Tuning a minibinder for 6-carboxy-5,6,7,8-tetrahydropterin synthase

The target, bacterial 6-carboxy-5,6,7,8-tetrahydropterin synthase: MQIYKEFRFEAAHFLPSAPPGSPNSRVHGHSFRARIVIDGEPGPKTGYIFHFDELAAALADTEDALDHRMLNEIDGLEAPTLERIAMWIWNRLANRIPGLAQVEVHRDSCNEGCIYRGPAPETRLAAE

The starting binder, 64 residues long: DDDDDDDDEDFESDEEKKEYVRKYLAAHEKELEKKGIDTSGFSFDPLRNPRRFVRFIKWLLKRL

Predicted complex (target, then binder):
């Protein structure tokens, strides 16, 4: 069973590896929508997978770190593609949110986004 | 929270919100481009507050 919460932020970026003179080589900004998905089973006493107030607090902290920022100036976001923004959000939240299943980062006005499900689970071959 | 709701009440449509942002970018295009900002590269989501987005652009302009 999955629950989710979203947050939104505006941030600026450029891609250092983009060809000089290309649109991505210069600073520009976007509205972003992030979705955080948690997988689990409702607690037998609580009825919740994860308390939405705690989820809201974790997302507010993450939003504050990204909103009204030059992403390139954030540690770990020096080359901030959608994929890297999603991974950065995952890494910030993974220690705080048991059952973190998915981070999505969208540019809805561009009809594009990234869906990140964390580090690929090792495909367990017959282990020793 | 309440401030975001109040800001949105001045706009009747998503197109009006987008136009507010576009007018600001056009009016300041030379100054933004001089700072290395690509005015054509911005994307605004009309579910967001357009005044807040313009404040973000103003912040960016002062920073660069």
């Amino acid at each position: 069973m999955q629950i989710y919460k979203e947050f939104r932020f505006e941030a600026a970026h450029f891609l250092p590896s983009a060809p000089p003179g290309s649109p991505n080589s210069r600073v520009h900004g976007h509205s972003f929508r992030a979705r955080i998905v948690i997988d689990g089973e409702p607690g037998p006493k609580t009825g919740y997978i994860f308390h939405f107030d705690e989820l809201a607090a974790a997302l507010a902290d993450t939003e504050d770190a990204l909103d009204h920022r030059m992403l390139n100036e954030i540690d770990g976001l020096e080359a901030p593609t959608l994929e890297r923004i999603a991974m950065w959000i995952w890494n910030r939240l993974a220690n705080r949110i048991p059952g973190l299943a998915q981070v999505e980062v969208h540019r809805d006005s561009c009809n594009e986004g990234c869906i990140y499900r964390g580090p690929a689970p090792e495909t367990r071959l017959a282990a020793e | 929270d309440d401030d975001d709701d109040d800001d949105d009440e001045d706009f009747e449509s998503d197109e009006e919100k987008k136009e507010y942002v576009r007018k600001y970018l056009a009016a300041h295009e030379k100054e933004l481009e001089k700072k290395g900002i690509d005015t054509s590269g911005f994307s605004f989501d009309p579910l967001r507050n357009p005044r807040r987005f313009v404040r973000f652009i103003k912040w960016l302009l002062k920073r660069l």

The target's site comprises strand residues R8 to A12 and H28 to S31, flanked by R26, V27, D67 to M70 and E73. The binder meets it with the end of its first helix, a connecting loop and its second helix. All structures and changes in binding here are predictions, not measurements. Each mutant of the binder is built on, and compared with, the best design so far.

What does L47K do in the loop? The modelled interface improves, and the mutation is kept. The leucine only grazes target R8 and the lysine finds no steady partner, so its own contacts do not explain the gain. Elsewhere, binder D38 gains hydrogen bonds to target H28 and G29, while binder S43 loses its bond to G29.

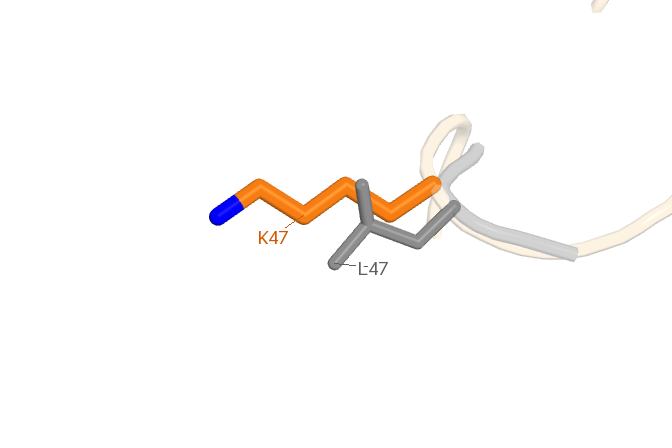
L47K, with the old binder laid onto the new pose and no target residue near enough to draw; close-ups show old side chains gray, new ones orange and target residues blue. Throughout, dashed lines are the polar contacts of just the one model drawn; the text follows the consensus of the predictions, so the two can differ.

How does the loop take F42M? The modelled interaction gets much weaker. Methionine touches the same target residues as phenylalanine, E10, G29 and H30, so a flat, rigid ring may simply fit this strand surface better than a flexible chain.

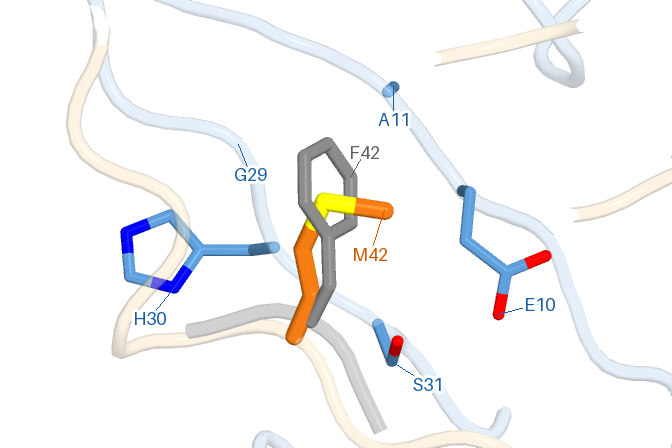
F42M with target E10, G29 and H30.

And F42V/F53L, in the loop and second helix? This mutant scores below the best design so far. Leucine still rests on target E10, but valine retains only G29, losing E10 and H30. That fits a need for the ring at 42, though either mutation could be responsible.

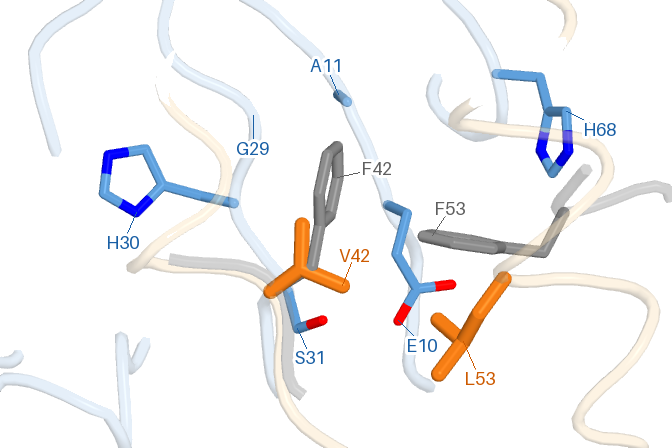
F42V/F53L with target E10, G29 and H30.

What follows from R63M, near the binder's C terminus? Predicted affinity hardly changes. A salt bridge to target E73 gives way to a faint touch on M70 and E73, suggesting that the bridge is dispensable here.

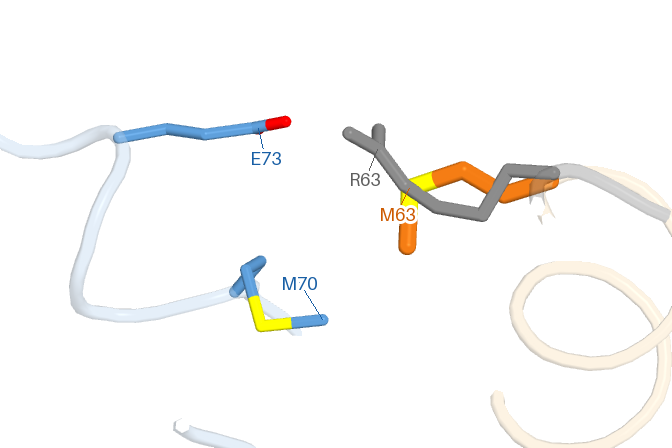
R63M with target M70 and E73.

Does R52K matter in the second helix? The calculation has no clear preference. In this pose arginine only brushes target D67 and H68, and lysine keeps the charge and a light touch on H68.

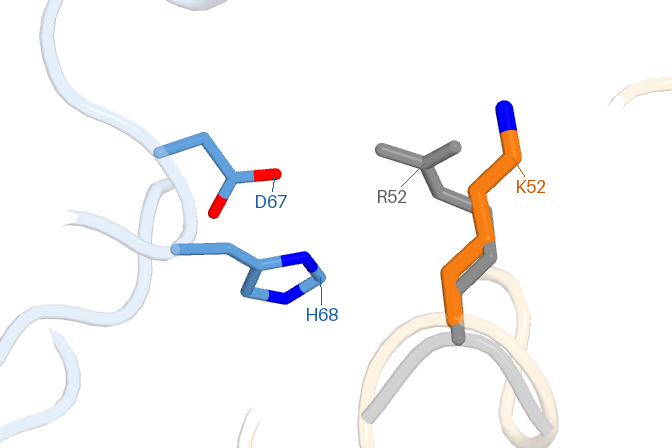
R52K with target D67 and H68.

What about E33D/R48H, in the first helix and loop? The pair is strongly disfavored by the calculation, and no reliable pose emerges. Binder E33 had a salt bridge to target R26, and binder R48 had bridges to target E10, E63 and D67. Shorter side chains may fail to reach these partners, but the two effects cannot be separated.

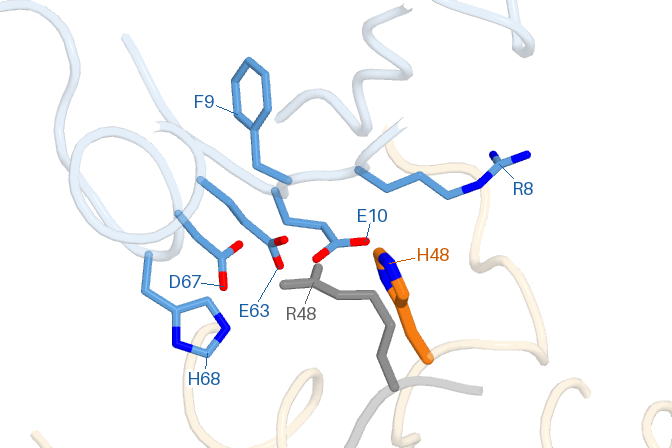
R48H with target R8, E10, E63 and D67.

How does D38A/R63K fare, in the loop and second helix? It is expected to enhance affinity, and both mutations are carried forward. Alanine gives up the aspartate's hydrogen bonds to target H28 and G29, keeps the backbone bond to V27, and settles against P23 and R26. Lysine preserves the bridge to target E73, and binder S43 regains its backbone bond to target G29. The loop may be better seated, though neither mutation is tested alone.

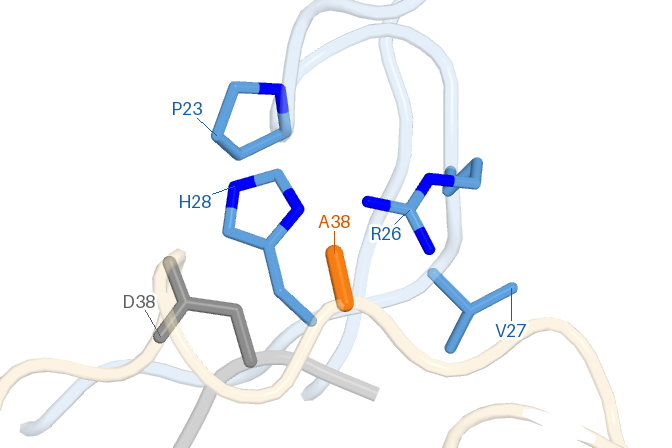
D38A with target P23, R26, V27 and H28.

What happens with K47I/K63P, in the same two segments? The modelled interface deteriorates. Isoleucine has no steady contact, proline loses the bridge to target E73, and binder L60 and L64 come away from target V27. Proline may distort the helix end, although losing K47 could also contribute.

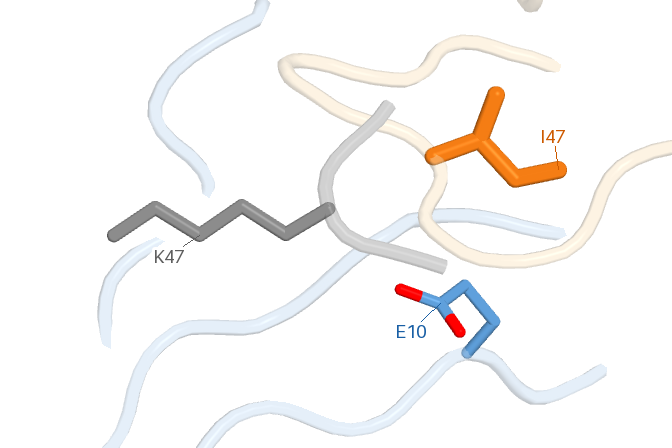
K47I with target E10, the old binder laid onto the new pose.

What comes of G41A/F56L, again in the loop and second helix? The modelled interaction gets stronger, making this the best design so far. Where glycine barely met the target, alanine rests against P23 and H28. Leucine keeps target E10, A11 and H68 but releases A12 and G29, while binder F53 reaches target G29 and binder W59 reaches target M70. The added methyl group, the smaller helix side chain or both may allow a closer fit.

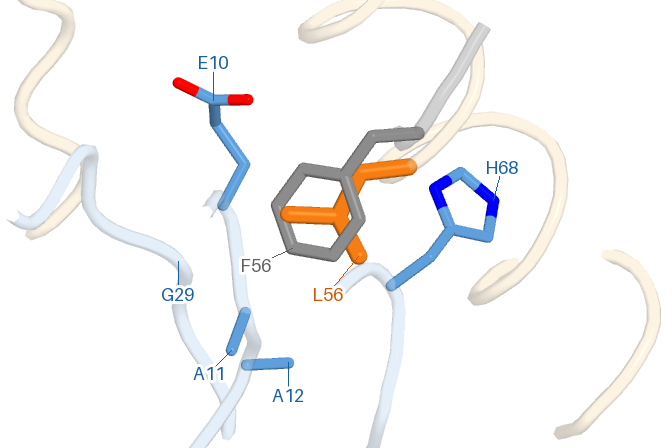
F56L with target E10, A11, A12, G29 and H68.

How about K47E/L56Y? This mutant scores far below the best design so far. Glutamate lies against target R8, replacing a like-charge pairing, and tyrosine hydrogen-bonds to the backbone of target A12 and R69. Yet binder F53 loses target G29 and H30, and binder W59 loses target M70. Tyrosine may crowd its neighbors, though the charge reversal could matter too.

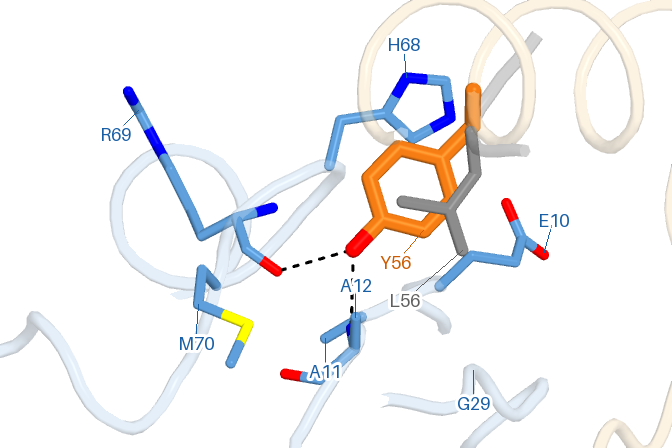
L56Y with target E10, A12, H68 and R69.

What is the effect of F53H in the second helix? The modelled interface is about as good as before. Histidine hydrogen-bonds to target E10 and stays against H30, while its G29 contact and binder R52's bridge to target E10 disappear. Gains and losses may cancel.

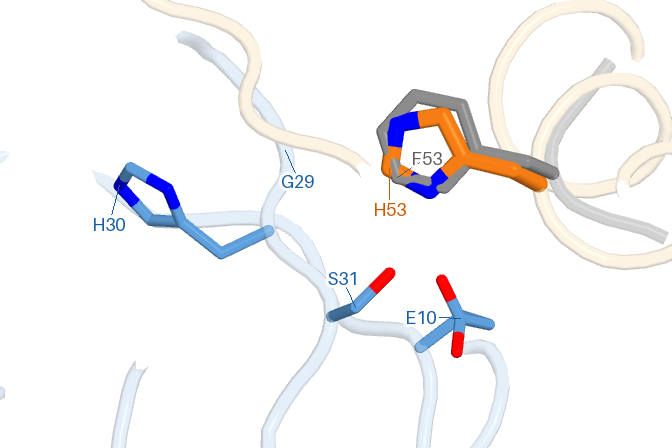
F53H with target E10, G29 and H30.

And K47Y alone? It is expected to reduce affinity sharply, and the model cannot place the binder with confidence. Lysine's nearness to target R8, a like charge, does not explain why it does better. Its value may lie in the shape or solvent exposure of the loop.

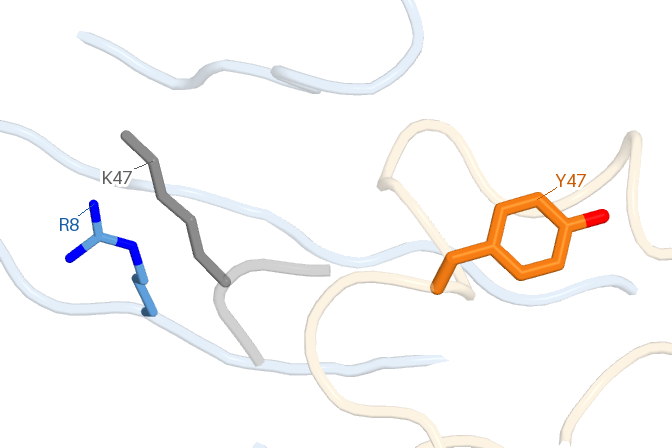
K47Y with target R8, the mutant laid onto the earlier design's pose.

Where does S43T/F44H in the loop lead? The calculation disfavors it. Threonine keeps serine's hydrogen bonds to target G29, H30 and S31 and adds contact with C110, while histidine, like phenylalanine, only skims target S31 and S109. These contacts leave the decline unexplained.

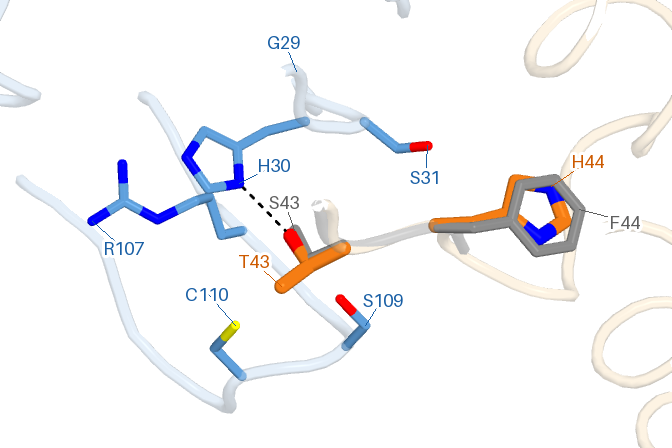
S43T/F44H with target G29, H30, S31, S109 and C110.

What about F44Y at one of those positions? The mutant scores level with the best design so far. Both rings scarcely reach target S31 and S109, and the added hydroxyl finds no bond to the target.

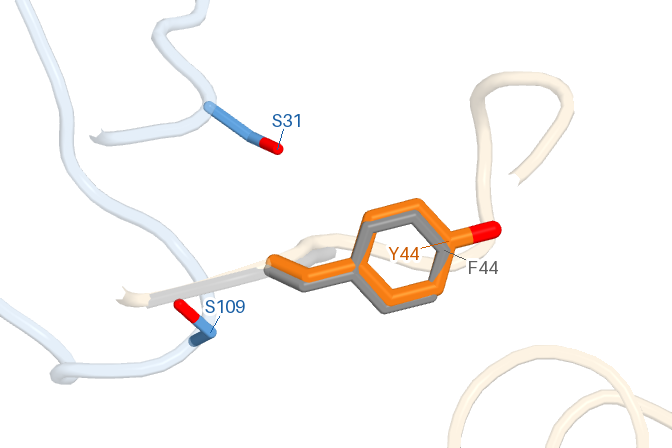
F44Y with target S31 and S109.

How does the second helix respond to R55W? The modelled interaction is essentially unchanged. Tryptophan leans on target H68, which arginine only grazed, but this extra contact appears to be worth little.

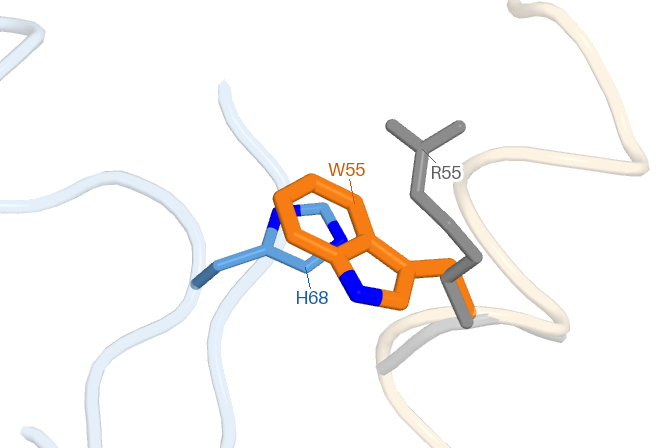
R55W with target H68.

What does G36Y/D45Q do in the loop? The modelled interface deteriorates badly, with no trustworthy pose. Glycine sat lightly by target R26 and V27, and aspartate had a backbone hydrogen bond to target S31, near the like-charged D108. Glycine often permits tight turns and aspartate often steadies them, so either mutation might reshape the loop.

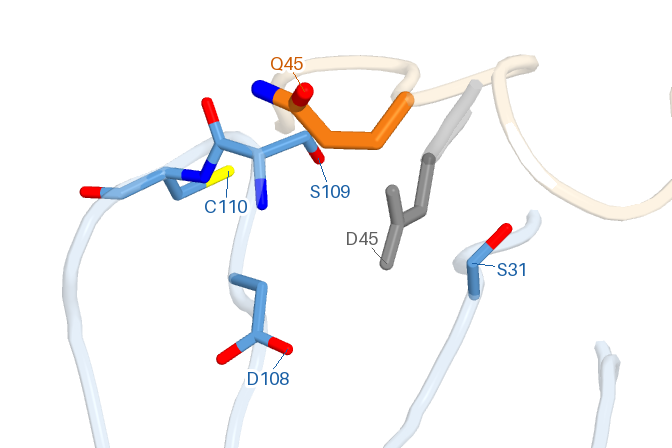
D45Q with target S31, D108, S109 and C110, the mutant laid onto the earlier design's pose.

And R48F, further along the loop? It is expected to leave affinity much the same. The salt bridge to target E10 goes, but the ring keeps contact with R8 and E10 and extends to F9 and S31. Broader packing plausibly makes up for the lost charge.

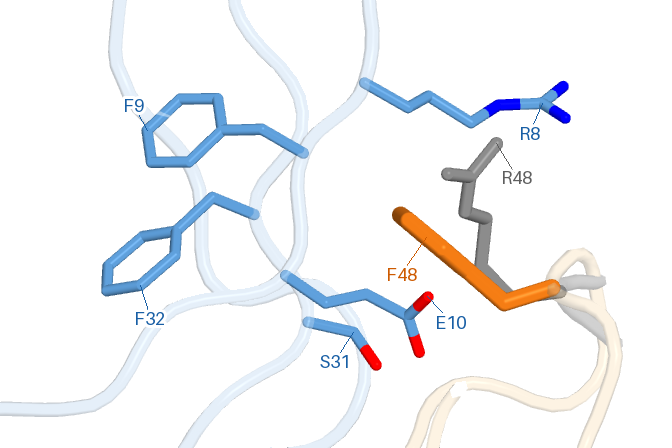
R48F with target R8, F9, E10 and S31.

What results from R52A/K63Q in the second helix? The modelled interaction gets weaker. Position 52 trades salt bridges to target E10 and D67 for a backbone hydrogen bond to H68, and position 63 loses target E73. The earlier tolerance of R63M points toward position 52, though that was in a different background.

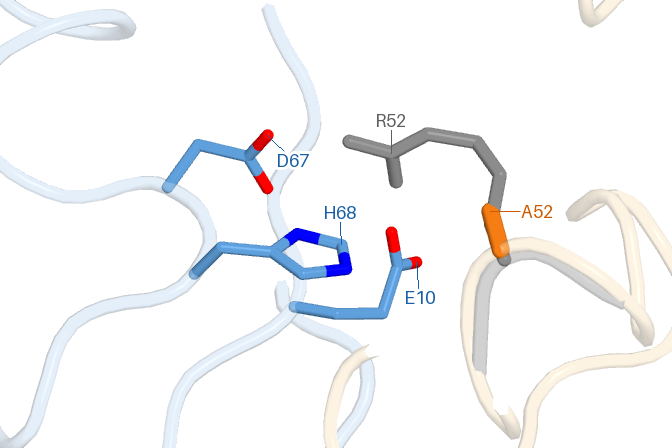
R52A with target E10, D67 and H68.

How does the loop handle I37W/A41S? The calculation strongly disfavors it. Tryptophan stays on target V27 and adds a backbone hydrogen bond to R26, but binder L60 and L64 lose V27, and serine keeps target H28 while losing P23. The bulky ring may displace the leucines, though serine may share the blame.

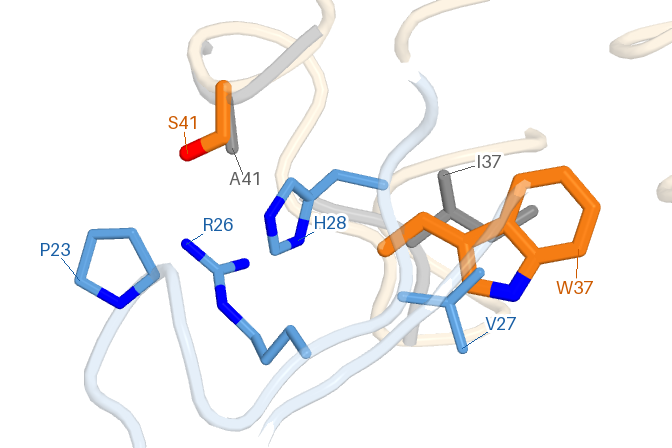
I37W/A41S with target P23, R26, V27 and H28.

The best design overall combines D38A, G41A, L47K, F56L and R63K. It scores far above the start and has a confidently predicted interface.

Its sequence: DDDDDDDDEDFESDEEKKEYVRKYLAAHEKELEKKGIATSAFSFDPKRNPRRFVRLIKWLLKKL

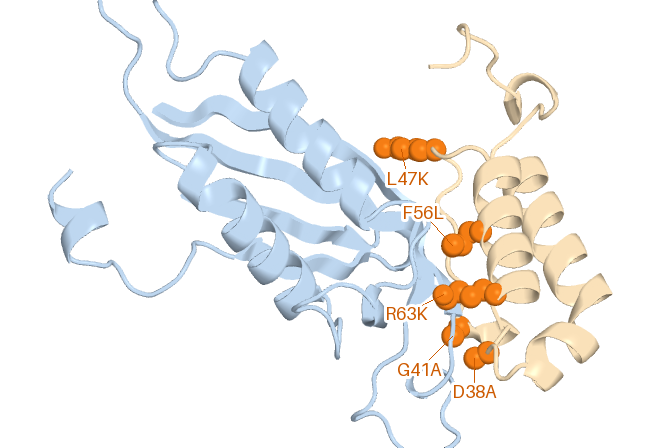
The final complex, with the target pale blue, the binder pale orange and side chains that differ from the start as orange spheres.

The predictions favor a binder loop that follows the target's strand, with backbone hydrogen bonds from A38 to target V27 and from S43 to target G29 and S31. The best design has small nonpolar side chains at 38 and 41 beside target P23, phenylalanine at 42 over target H28 and G29, and aliphatic residues at 37, 60 and 64 around target V27. On the second helix, phenylalanine or histidine at 53, leucine at 56 and tryptophan at 59 cover the surface from target E10 to M70.

Around this core, binder E33 pairs with target R26, and binder R48, R52 and K63 meet the target's acidic E10, D67 and E73, although 48 tolerates phenylalanine and 63 methionine. Lysine is favored at 47 despite forming no bond to the target, while aromatic substitutions at 44 (tyrosine) and 55 (tryptophan) make little difference. The clearest things to avoid are methionine at 42 and tyrosine at 47. On the weaker evidence of paired mutations, the predictions also argue against bulky rings at 36 and 37, tyrosine at 56, proline at 63, and removing the positive charges at 52 and 63 together.